# A minibinder against SepF

## The starting design

The starting design is a 65-residue minibinder with three helices and a C-terminal strand. Its strand pairs with a strand of the target, the cell division protein SepF from the TACK group, while its second and third helices rest on the adjoining surface.

Target sequence: MSTSERENKKTQKKAYLKAMPLRTLADVEVIKHELSLGNILILKITPLARKSIEDVKKAVNELSGFTQSIGGDIASLGEERVVIVPNSIKIWRQETGVSKKAPTAA

Starting design: SSEVEKLFEEFKKIASKKKGGDDAIKLLEQLLKDAKSEKEKEQIIQIFIQILEQAPLIEVIFFDN

Here is the predicted structure of the unmutated complex.
Amino acid sequence: MSTSERENKKTQKKAYLKAMPLRTLADVEVIKHELSLGNILILKITPLARKSIEDVKKAVNELSGFTQSIGGDIASLGEERVVIVPNSIKIWRQETGVSKKAPTAA
Amino acid sequence: SSEVEKLFEEFKKIASKKKGGDDAIKLLEQLLKDAKSEKEKEQIIQIFIQILEQAPLIEVIFFDN
């Protein structure tokens, strides 16, 4: 009883890892909803990029802002994908390939 | 490449201990097929390791590629 009640309340610790395509700008709202539920998203940006690289930039900028507002993180996952994580997960950025602000990068 | 292979084996060991780990392995394998370089593959696997280490419960839902 109390265990089930905790699972249904704010103490829920489930995280679904969802792999989905980014096809249109409208998908951004679906993605925001998934992030608000605490899910981890791996987005294939290629479908939208083939139509409009400018729309990919708009989508990623909007998602970055939203993700920051909920305390999550967003990072490139190779050339064709983006990963977005909720507040409960931290993505470590190693100095070897992605940091422009590491002490050696100045 | 041996670095990618070592990281992938590490990932599989971690994933096998988690509910949903087999599906995470399948998803990672698909992502590695699309990767253009060994550096990209290493980055992808390292991120998946971080996610699995921090997520208490993972269920992978795979939609359209």
């Amino acid at each position: 009883m109390s265990t089930s009640e905790r699972e249904n309340k704010k103490t829920q610790k489930k995280a679904y890892l969802k792999a989905m395509p980014l096809r249109t700008l409208a998908d951004v709202e679906v993605i925001k909803h998934e992030l608000s539920l605490g899910n981890i998203l791996i987005l294939k940006i290629t479908p939208l990029a083939r139509k409009s690289i400018e729309d990919v930039k708009k989508a990623v900028n909007e998602l970055s802002g939203f993700t920051q507002s909920i305390g999550g993180d967003i990072a490139s996952l190779g050339e064709e994908r983006v990963v977005i994580v909720p507040n409960s997960i931290k993505i470590w950025r190693q100095e070897t390939g992605v940091s422009k602000k590491a002490p050696t990068a100045a | 490449s041996s670095e990618v292979e070592k990281l992938f084996e590490e990932f599989k060991k971690i994933a096998s201990k988690k509910k949903g780990g087999d599906d995470a392995i399948k998803l990672l394998e698909q992502l590695l097929k699309d990767a253009k370089s060994e550096k990209e593959k290493e980055q992808i696997i390292q991120i998946f390791i971080q996610i699995l280490e921090q997520a208490p419960l993972i269920e992978v839902i795979f939609f359209d590629n």

All structures and binding effects here are computed with a predictive model, and none is measured. Target residues are marked "SepF", and all others belong to the binder.

Leu57, Glu59, Ile61 and Phe63 form backbone hydrogen bonds along SepF Ala15, Leu17 and Ala19. In helix 3, Ile44, Ile47, Phe48 and Ile51 cover a hydrophobic patch made of SepF Ile40, Ile42 and Leu77. Asp34 in helix 2 forms a salt bridge with SepF Arg81.

## Helix 3 and the C-terminal segment

The first candidate combines p.Glu40Asp, p.Gln54Leu and p.Ile61Tyr. Glu40 and Gln54, at opposite ends of helix 3, hydrogen-bond to the backbone of SepF Glu79 and Lys90 respectively, while Ile61 lies against SepF Lys18. Predicted affinity falls sharply. Both helix hydrogen bonds disappear, and Tyr61 reaches SepF Tyr16 but stops pairing with SepF Ala19. Aspartate is probably too short to keep its bond, and leucine has no polar group to offer.

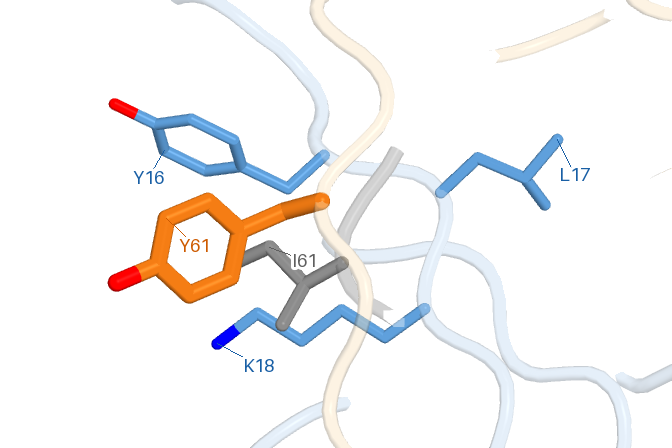
The replacement p.Ile61Tyr beside SepF Tyr16, Leu17 and Lys18, with the old side chain gray, the new one orange and target residues blue. Throughout, dashed lines are the polar contacts of just the one model drawn; a bond that most other predictions lack is treated as absent in the text.

Again from the starting design, p.Glu40Asp comes with p.Gln54Arg and p.Asp64Val. These alter the same helix residues and the tail's salt bridge to SepF Arg23. The combination is expected to hurt greatly. The binder shifts, Arg54 only grazes the target, Val64 has no lasting partner, and Glu59 unpairs from SepF Leu17. Losing polar anchors in several places may loosen the whole fit.

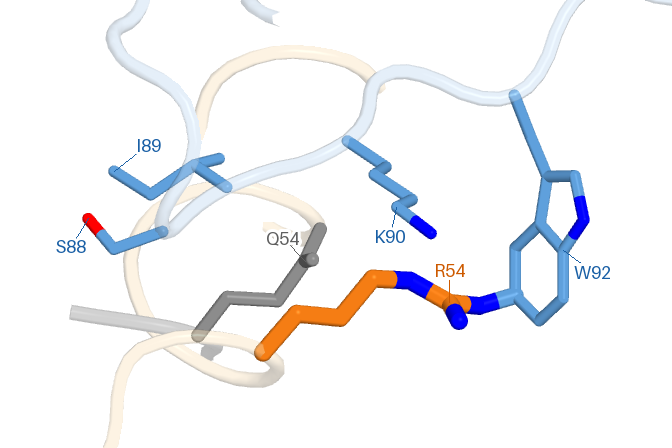
The replacement p.Gln54Arg near SepF Ser88, Ile89, Lys90 and Trp92.

Next come p.Glu40Ile, p.Ile44Tyr and p.Asn65Asp. Glu40 meets SepF Gly78 and Glu79, Ile44 covers SepF Leu77, and the terminal Asn65 has no stable contact. In silico, this candidate falls far short of the starting design. No reliable placement on the target emerges, so contacts cannot explain the drop.

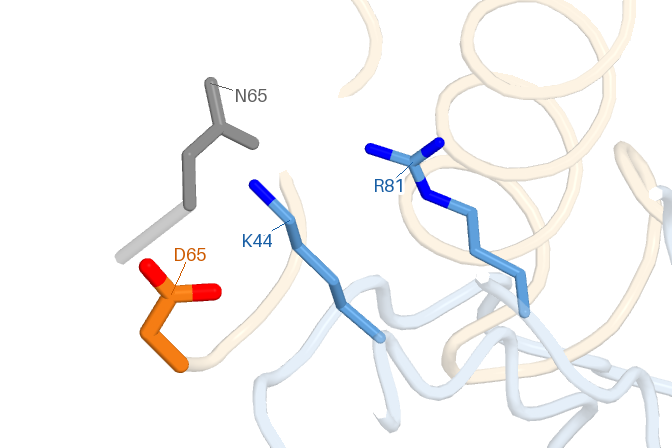
The replacement p.Asn65Asp, overlaid on the earlier pose, near SepF Lys44 and Arg81.

## Around helix 2 and SepF Arg81

Another candidate carries p.Gln30Met, p.Leu31Val and p.Asp64Glu. In helix 2, Gln30 is free of the target and Leu31 leans on SepF Arg81, while Asp64 pairs with SepF Arg23. Predicted affinity rises sharply, making this the best design so far. Val31 keeps the contact with SepF Arg81, and Met30 brushes it. The longer Glu64 forms a salt bridge with that arginine and lies against SepF Ala19, Met20 and Lys44. A better fit around the arginine is plausible, though no replacement can be credited alone.

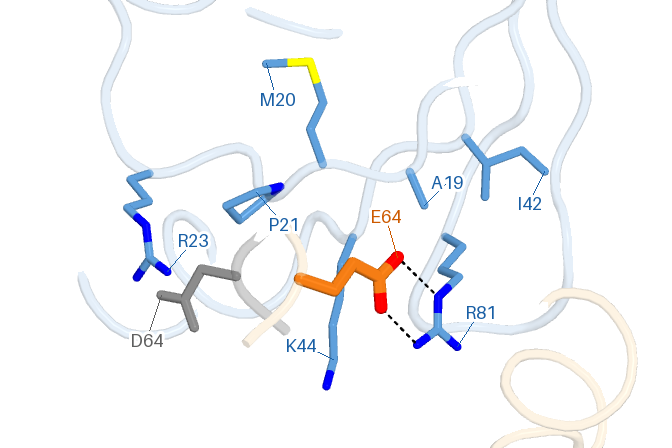
The replacement p.Asp64Glu among SepF Ala19, Met20, Arg23, Lys44 and Arg81.

On that background, p.Glu3Phe, p.Met30Tyr and p.Asp34Lys are made together. Glu3 in helix 1 is off the interface, Met30 skims SepF Arg81, and Asp34 pairs with that arginine beside SepF Glu80. The set is expected to hurt badly, and its binding position is uncertain. Lysine might suit the nearby glutamate, but it would trade a salt bridge for repulsion from the arginine, a possible cause.

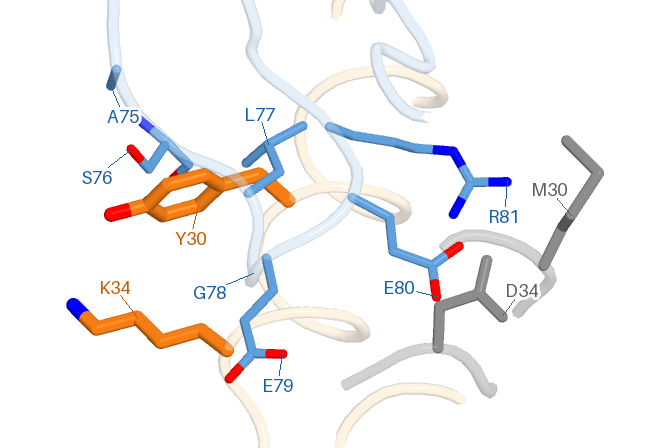
The replacements p.Asp34Lys and p.Met30Tyr, overlaid on the earlier pose, near SepF Glu79, Glu80 and Arg81.

The replacements p.Met30Leu, p.Val31Leu and p.Pro56Gly alter residues beside SepF Arg81 and a loop proline touching SepF Gln12. The candidate greatly underperforms the best design so far in silico. Leu31 adds contact with SepF Ile42, but the binder shifts, Leu30 disengages and Ile47 leaves SepF Ile91. The larger side chain at 31 may displace the helices, and glycine may slacken the loop.

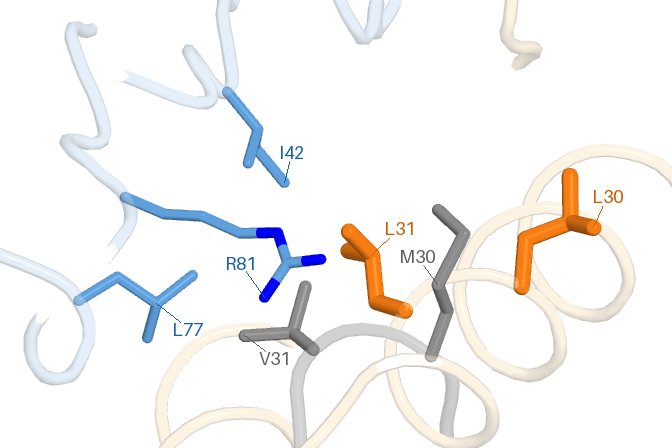
The replacements p.Val31Leu and p.Met30Leu near SepF Ile42, Leu77 and Arg81.

## The hydrophobic patch and its rim

With p.Leu27Val, p.Phe48Ile and p.Val60Phe, hydrophobic side chains change size. Leu27 in helix 2 spans SepF Leu17, Ala19 and Ile42, Phe48 meets SepF Ile42, and Val60 in the strand meets SepF Leu17. A large fall in predicted affinity follows. Val27 retains only SepF Ala19, Ile48 turns to SepF Leu77, and Phe60 keeps valine's partner. The smaller helix residues probably leave SepF Ile42 poorly covered.

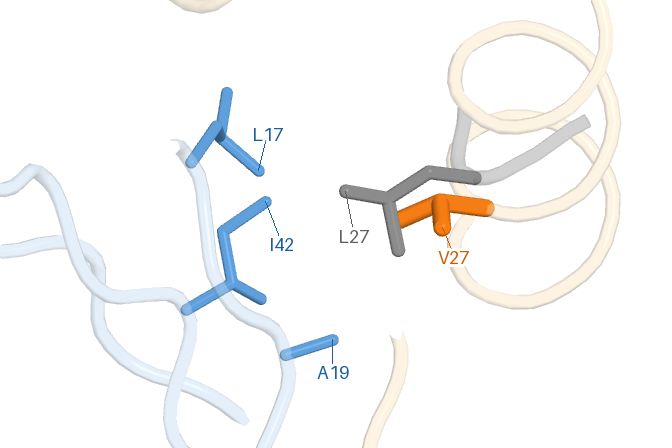
The replacement p.Leu27Val beside SepF Leu17, Ala19 and Ile42.

The next candidate has p.Gln46Asn, p.Gln54Gly, p.Leu57Ile and p.Glu64Gln. Gln46 grazes SepF Val98 and Ser99, Gln54 bonds to SepF Lys90, Leu57 touches SepF Gln12 and Lys14, and Glu64 pairs with SepF Arg81. Predicted affinity drops steeply. Asn46 disengages, Gly54 loses the hydrogen bond, Ile57 leaves SepF Gln12, and neutral Gln64 trades the salt bridge for a backbone bond to SepF Arg23. Glycine may also destabilize the end of helix 3.

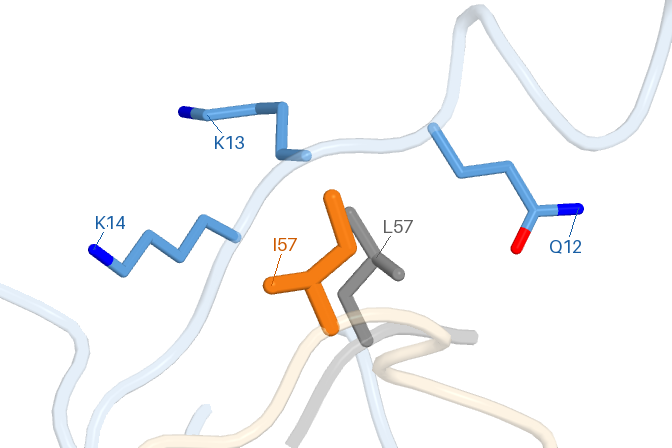
The replacement p.Leu57Ile near SepF Gln12, Lys13 and Lys14.

Another combines p.Lys6Arg, p.Val31Glu and p.Gln50Tyr. Lys6 in helix 1 has no target partner, Val31 sits against SepF Arg81, and Gln50 lies on SepF Trp92 and bonds to its backbone. These are expected to hurt severely. The modelled placement is unreliable, so the cost of burying a charge at 31 is only a guess at the cause.

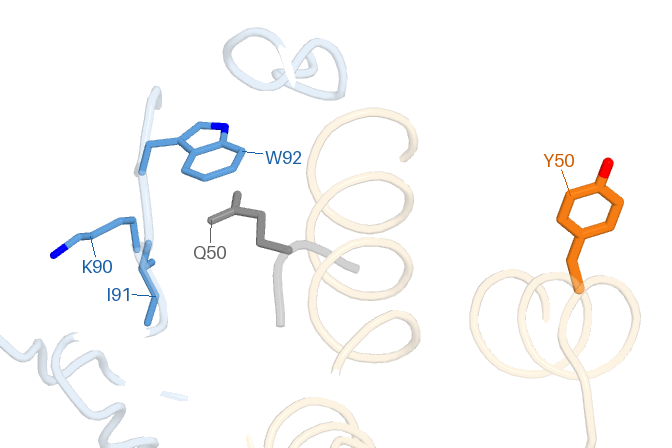
The replacement p.Gln50Tyr, overlaid on the earlier pose, near SepF Lys90, Ile91 and Trp92.

The replacements p.Glu3Lys, p.Ile47Tyr and p.Glu59Tyr follow. Glu3 is unengaged, Ile47 covers SepF Leu77 and Ile91, and Glu59 forms a salt bridge with SepF Lys14. Predicted affinity is essentially unchanged, and the candidate is not kept. Tyr47 adds SepF Ala75 to the existing contacts, while Tyr59 loses the salt bridge but preserves backbone pairing. Both interface sites seem to have room for a ring.

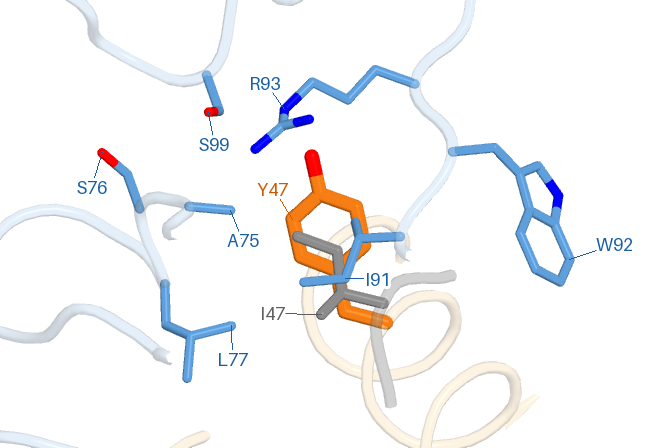
The replacement p.Ile47Tyr among SepF Ala75, Leu77, Ile91 and Trp92.

## The strand and the SepF loop around Trp92

Next are p.Leu7Met, p.Ala55Gly, p.Glu59Leu and p.Phe62Asp. Leu7 in helix 1 is off the interface, Ala55 skims SepF Ile40 and Ile89, Glu59 pairs with SepF Ala15 and Leu17, and Phe62 grazes SepF Ala19. The candidate underperforms in silico. The binder shifts, and although Asp62 gains a backbone bond to SepF Ala19, residues 57 and 59 lose theirs. The strand appears to have slipped out of its former alignment.

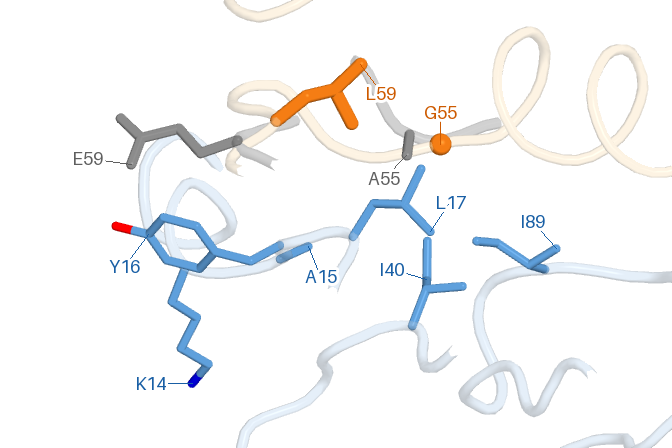
The replacements p.Glu59Leu and p.Ala55Gly near SepF Lys14 through Leu17, Ile40 and Ile89.

A further candidate joins p.Met30Glu, p.Gln54Arg, p.Phe62Thr and p.Glu64Asp. Met30 and Glu64 contact SepF Arg81, Gln54 bonds to SepF Lys90, and Phe62 brushes SepF Ala19. Predicted affinity falls a long way. Arg54 bonds to the backbone of SepF Ser88 instead, Asp64 makes no salt bridge, and the binder moves. Arginine may be too long to reproduce glutamine's geometry.

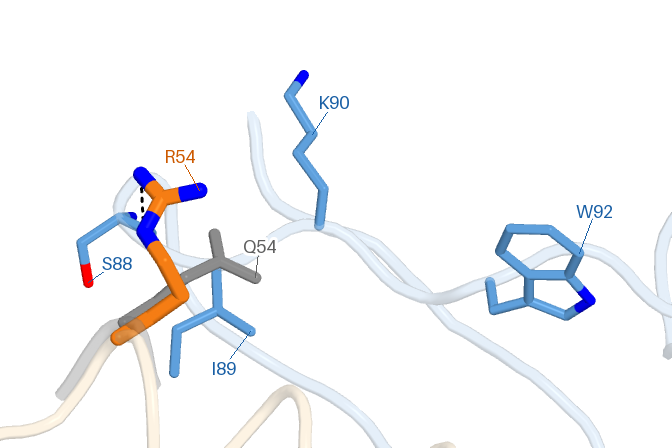
The replacement p.Gln54Arg beside SepF Ser88, Ile89, Lys90 and Trp92.

Then p.Ala24Lys, p.Gln46Arg and p.Gln50Ser accompany p.Glu64Asp. Ala24 in helix 2 has no partner, Gln46 skims SepF Val98 and Ser99, Gln50 holds SepF Trp92, and Glu64 pairs with SepF Arg81. The combination is expected to help and becomes the best design so far. Arg46, Gln43 and Ile47 now lie against SepF Trp92, Ser50 touches it lightly, and neither Lys24 nor Asp64 has a lasting contact. The small serine may let its neighbors close around the tryptophan, outweighing contacts lost at 51 and 64.

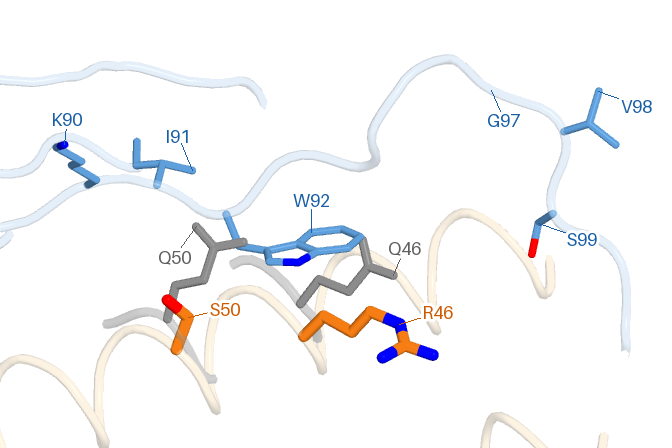
The replacements p.Gln50Ser and p.Gln46Arg near SepF Lys90, Trp92, Val98 and Ser99.

That design receives p.Met30Trp, p.Glu40Gln and p.Leu57Tyr. Met30 grazes SepF Arg81, Glu40 rests on SepF Gly78, and Leu57 loosely follows SepF Thr11, Gln12, Lys14 and Ala15. Predicted affinity falls. Trp30 settles against SepF Ala19 and Arg81, and Tyr57 against SepF Ala15, while Gln40 loosens its contact. With gains as well as losses, the contacts offer no clear explanation.

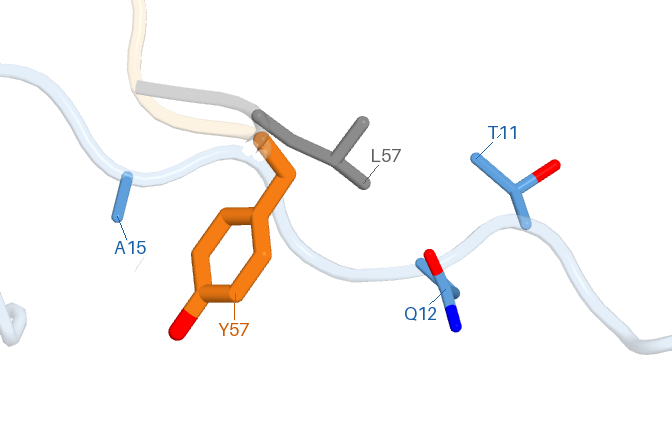
The replacement p.Leu57Tyr near SepF Thr11, Gln12 and Ala15.

The next set is p.Phe48Gly, p.Gln54Met and p.Asn65Leu. Phe48 covers SepF Ile42, Gln54 bonds to SepF Lys90, and Asn65 brushes SepF Pro21 and Arg23. In silico, it underperforms the best design so far. Leu65 gains a backbone bond to SepF Arg23, but Gly48 loses contact and Met54 fills glutamine's place without its hydrogen bond. Either loss could account for the decline.

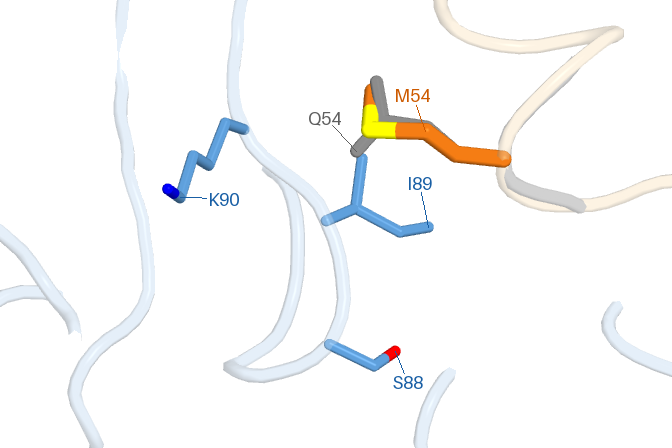
The replacement p.Gln54Met beside SepF Ser88, Ile89 and Lys90.

## Along SepF Tyr16 and Lys18

Another candidate carries p.Glu40Met, p.Ala55Ile and p.Ile61Val. Glu40 touches SepF Gly78, Ala55 in the loop grazes SepF Ile89, and Ile61 spans SepF Tyr16 and Lys18. Predicted affinity holds about level, and the replacements are not carried forward. Met40 and Val61 preserve the old contacts, while Ile55 nestles against SepF Ala15, Ile40 and Ile89. Valine, β-branched like isoleucine, probably suits the strand equally well.

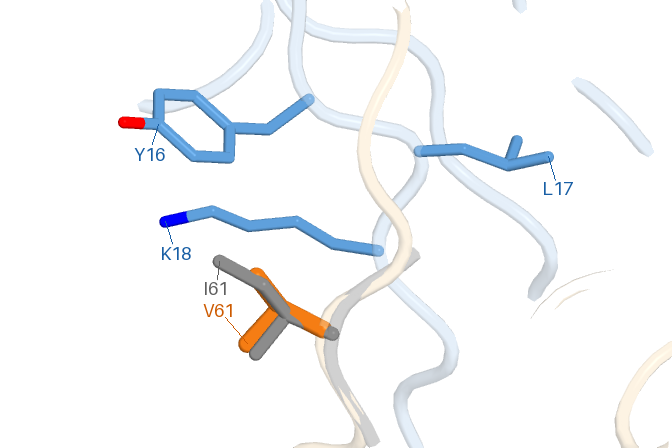
The replacement p.Ile61Val beside SepF Tyr16, Leu17 and Lys18.

Next come p.Phe8Tyr, p.Glu59Arg and p.Phe63Leu. Phe8 in helix 1 is off the interface, Glu59 forms a salt bridge with SepF Lys14, and Phe63 lies across SepF Lys18 and Met20. This candidate outperforms its parent in silico and becomes the best design so far. Arg59 leaves SepF Lys14 and Ala15 but holds SepF Tyr16 and Leu17, Leu63 keeps phenylalanine's contacts, and Ile58 gains SepF Ala15. The salt bridge seems dispensable, though the source of the gain is unclear.

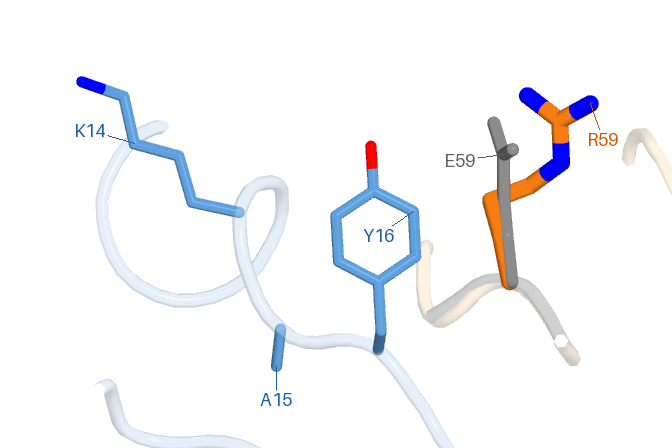
The replacement p.Glu59Arg near SepF Lys14, Ala15 and Tyr16.

To this are added p.Lys12Glu, p.Lys24Pro, p.Arg59Lys and p.Asn65Gln. Neither Lys12 nor Lys24 engages the target, Arg59 lies on SepF Tyr16, and Asn65 now touches SepF Pro21 and hydrogen-bonds to SepF Arg23 and Asp27. The set is expected to hurt. Lys59 retains arginine's contacts, but Gln65 lets go. The released tail may be responsible, or proline may disturb helix 2.

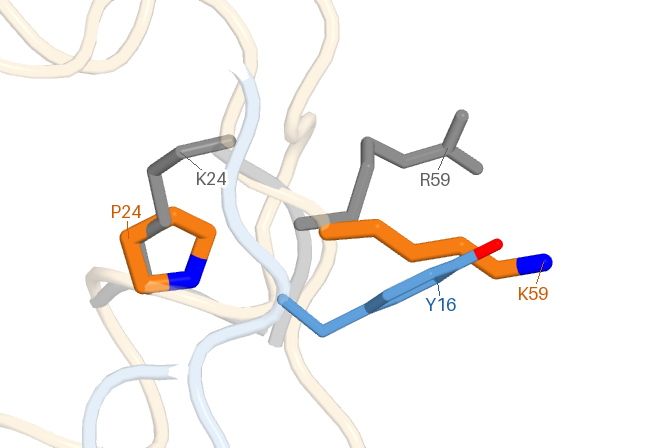
The replacements p.Arg59Lys and p.Lys24Pro, shown with SepF Tyr16.

The replacements p.Met30Asp, p.Ile61Asn and p.Phe62Val are made on the same parent. Met30 skims SepF Arg81, Ile61 spans SepF Tyr16 and Lys18, and Phe62 grazes SepF Ala19. Predicted affinity falls sharply. Asp30 remains peripheral and Val62 sits more firmly on SepF Ala19. Asn61 keeps its backbone bonds but leaves SepF Tyr16, and Leu63 leaves SepF Lys18. Strand pairing probably needs hydrophobic side chains to back it up.

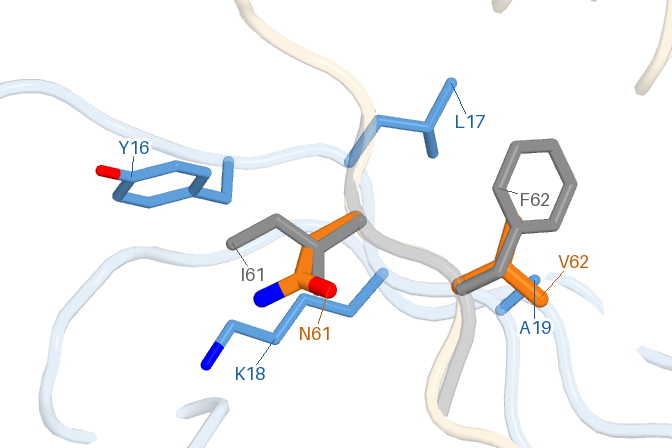
The replacements p.Ile61Asn and p.Phe62Val along SepF Tyr16 through Ala19.

## The whole interface

The best design overall carries p.Phe8Tyr, p.Ala24Lys, p.Gln30Met, p.Leu31Val, p.Gln46Arg, p.Gln50Ser, p.Glu59Arg and p.Phe63Leu, with position 64 back to aspartate. Its interface is confidently modelled, and its predicted affinity is far above that of the starting design.

Final design: SSEVEKLYEEFKKIASKKKGGDDKIKLLEMVLKDAKSEKEKEQIIRIFISILEQAPLIRVIFLDN

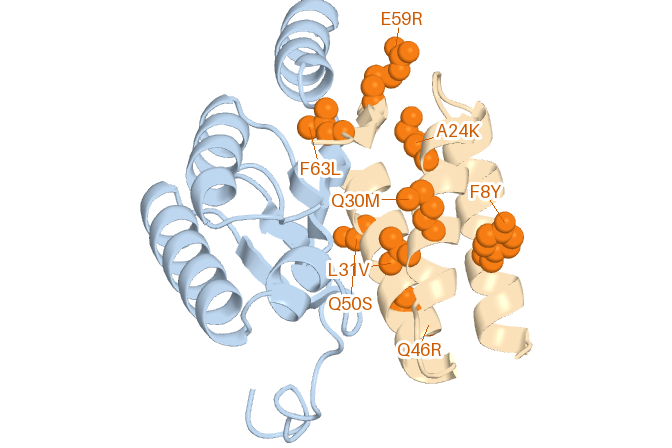
The final complex, with SepF pale blue, the binder pale orange and side chains that differ from the start as orange spheres.

Because replacements come in groups, preferences at single positions are inferences. The predictions favor a strand paired with SepF Leu17 and Ala19, with isoleucine or valine at 61 and a hydrophobic residue such as leucine at 63. They also favor substantial hydrophobic side chains at 27, 44, 47, 48 and 58, covering SepF Leu17, Ile40, Ile42 and Leu77.

Around that core, the favored arrangement sets compact Val31 and acidic Asp34 against SepF Arg81, and Arg46 with small Ser50 at SepF Trp92. Gln54 bonds to the backbone of SepF Lys90, and Asn65 to SepF Arg23 and Asp27.

The predictions most consistently disfavor replacing Gln54, since every candidate that does so loses that bond and underperforms in silico. They also argue against shrinking 27 or 48, putting a charge at 31, reversing the charge at 34, placing asparagine or tyrosine at 61, and introducing glycine between helix 3 and the strand.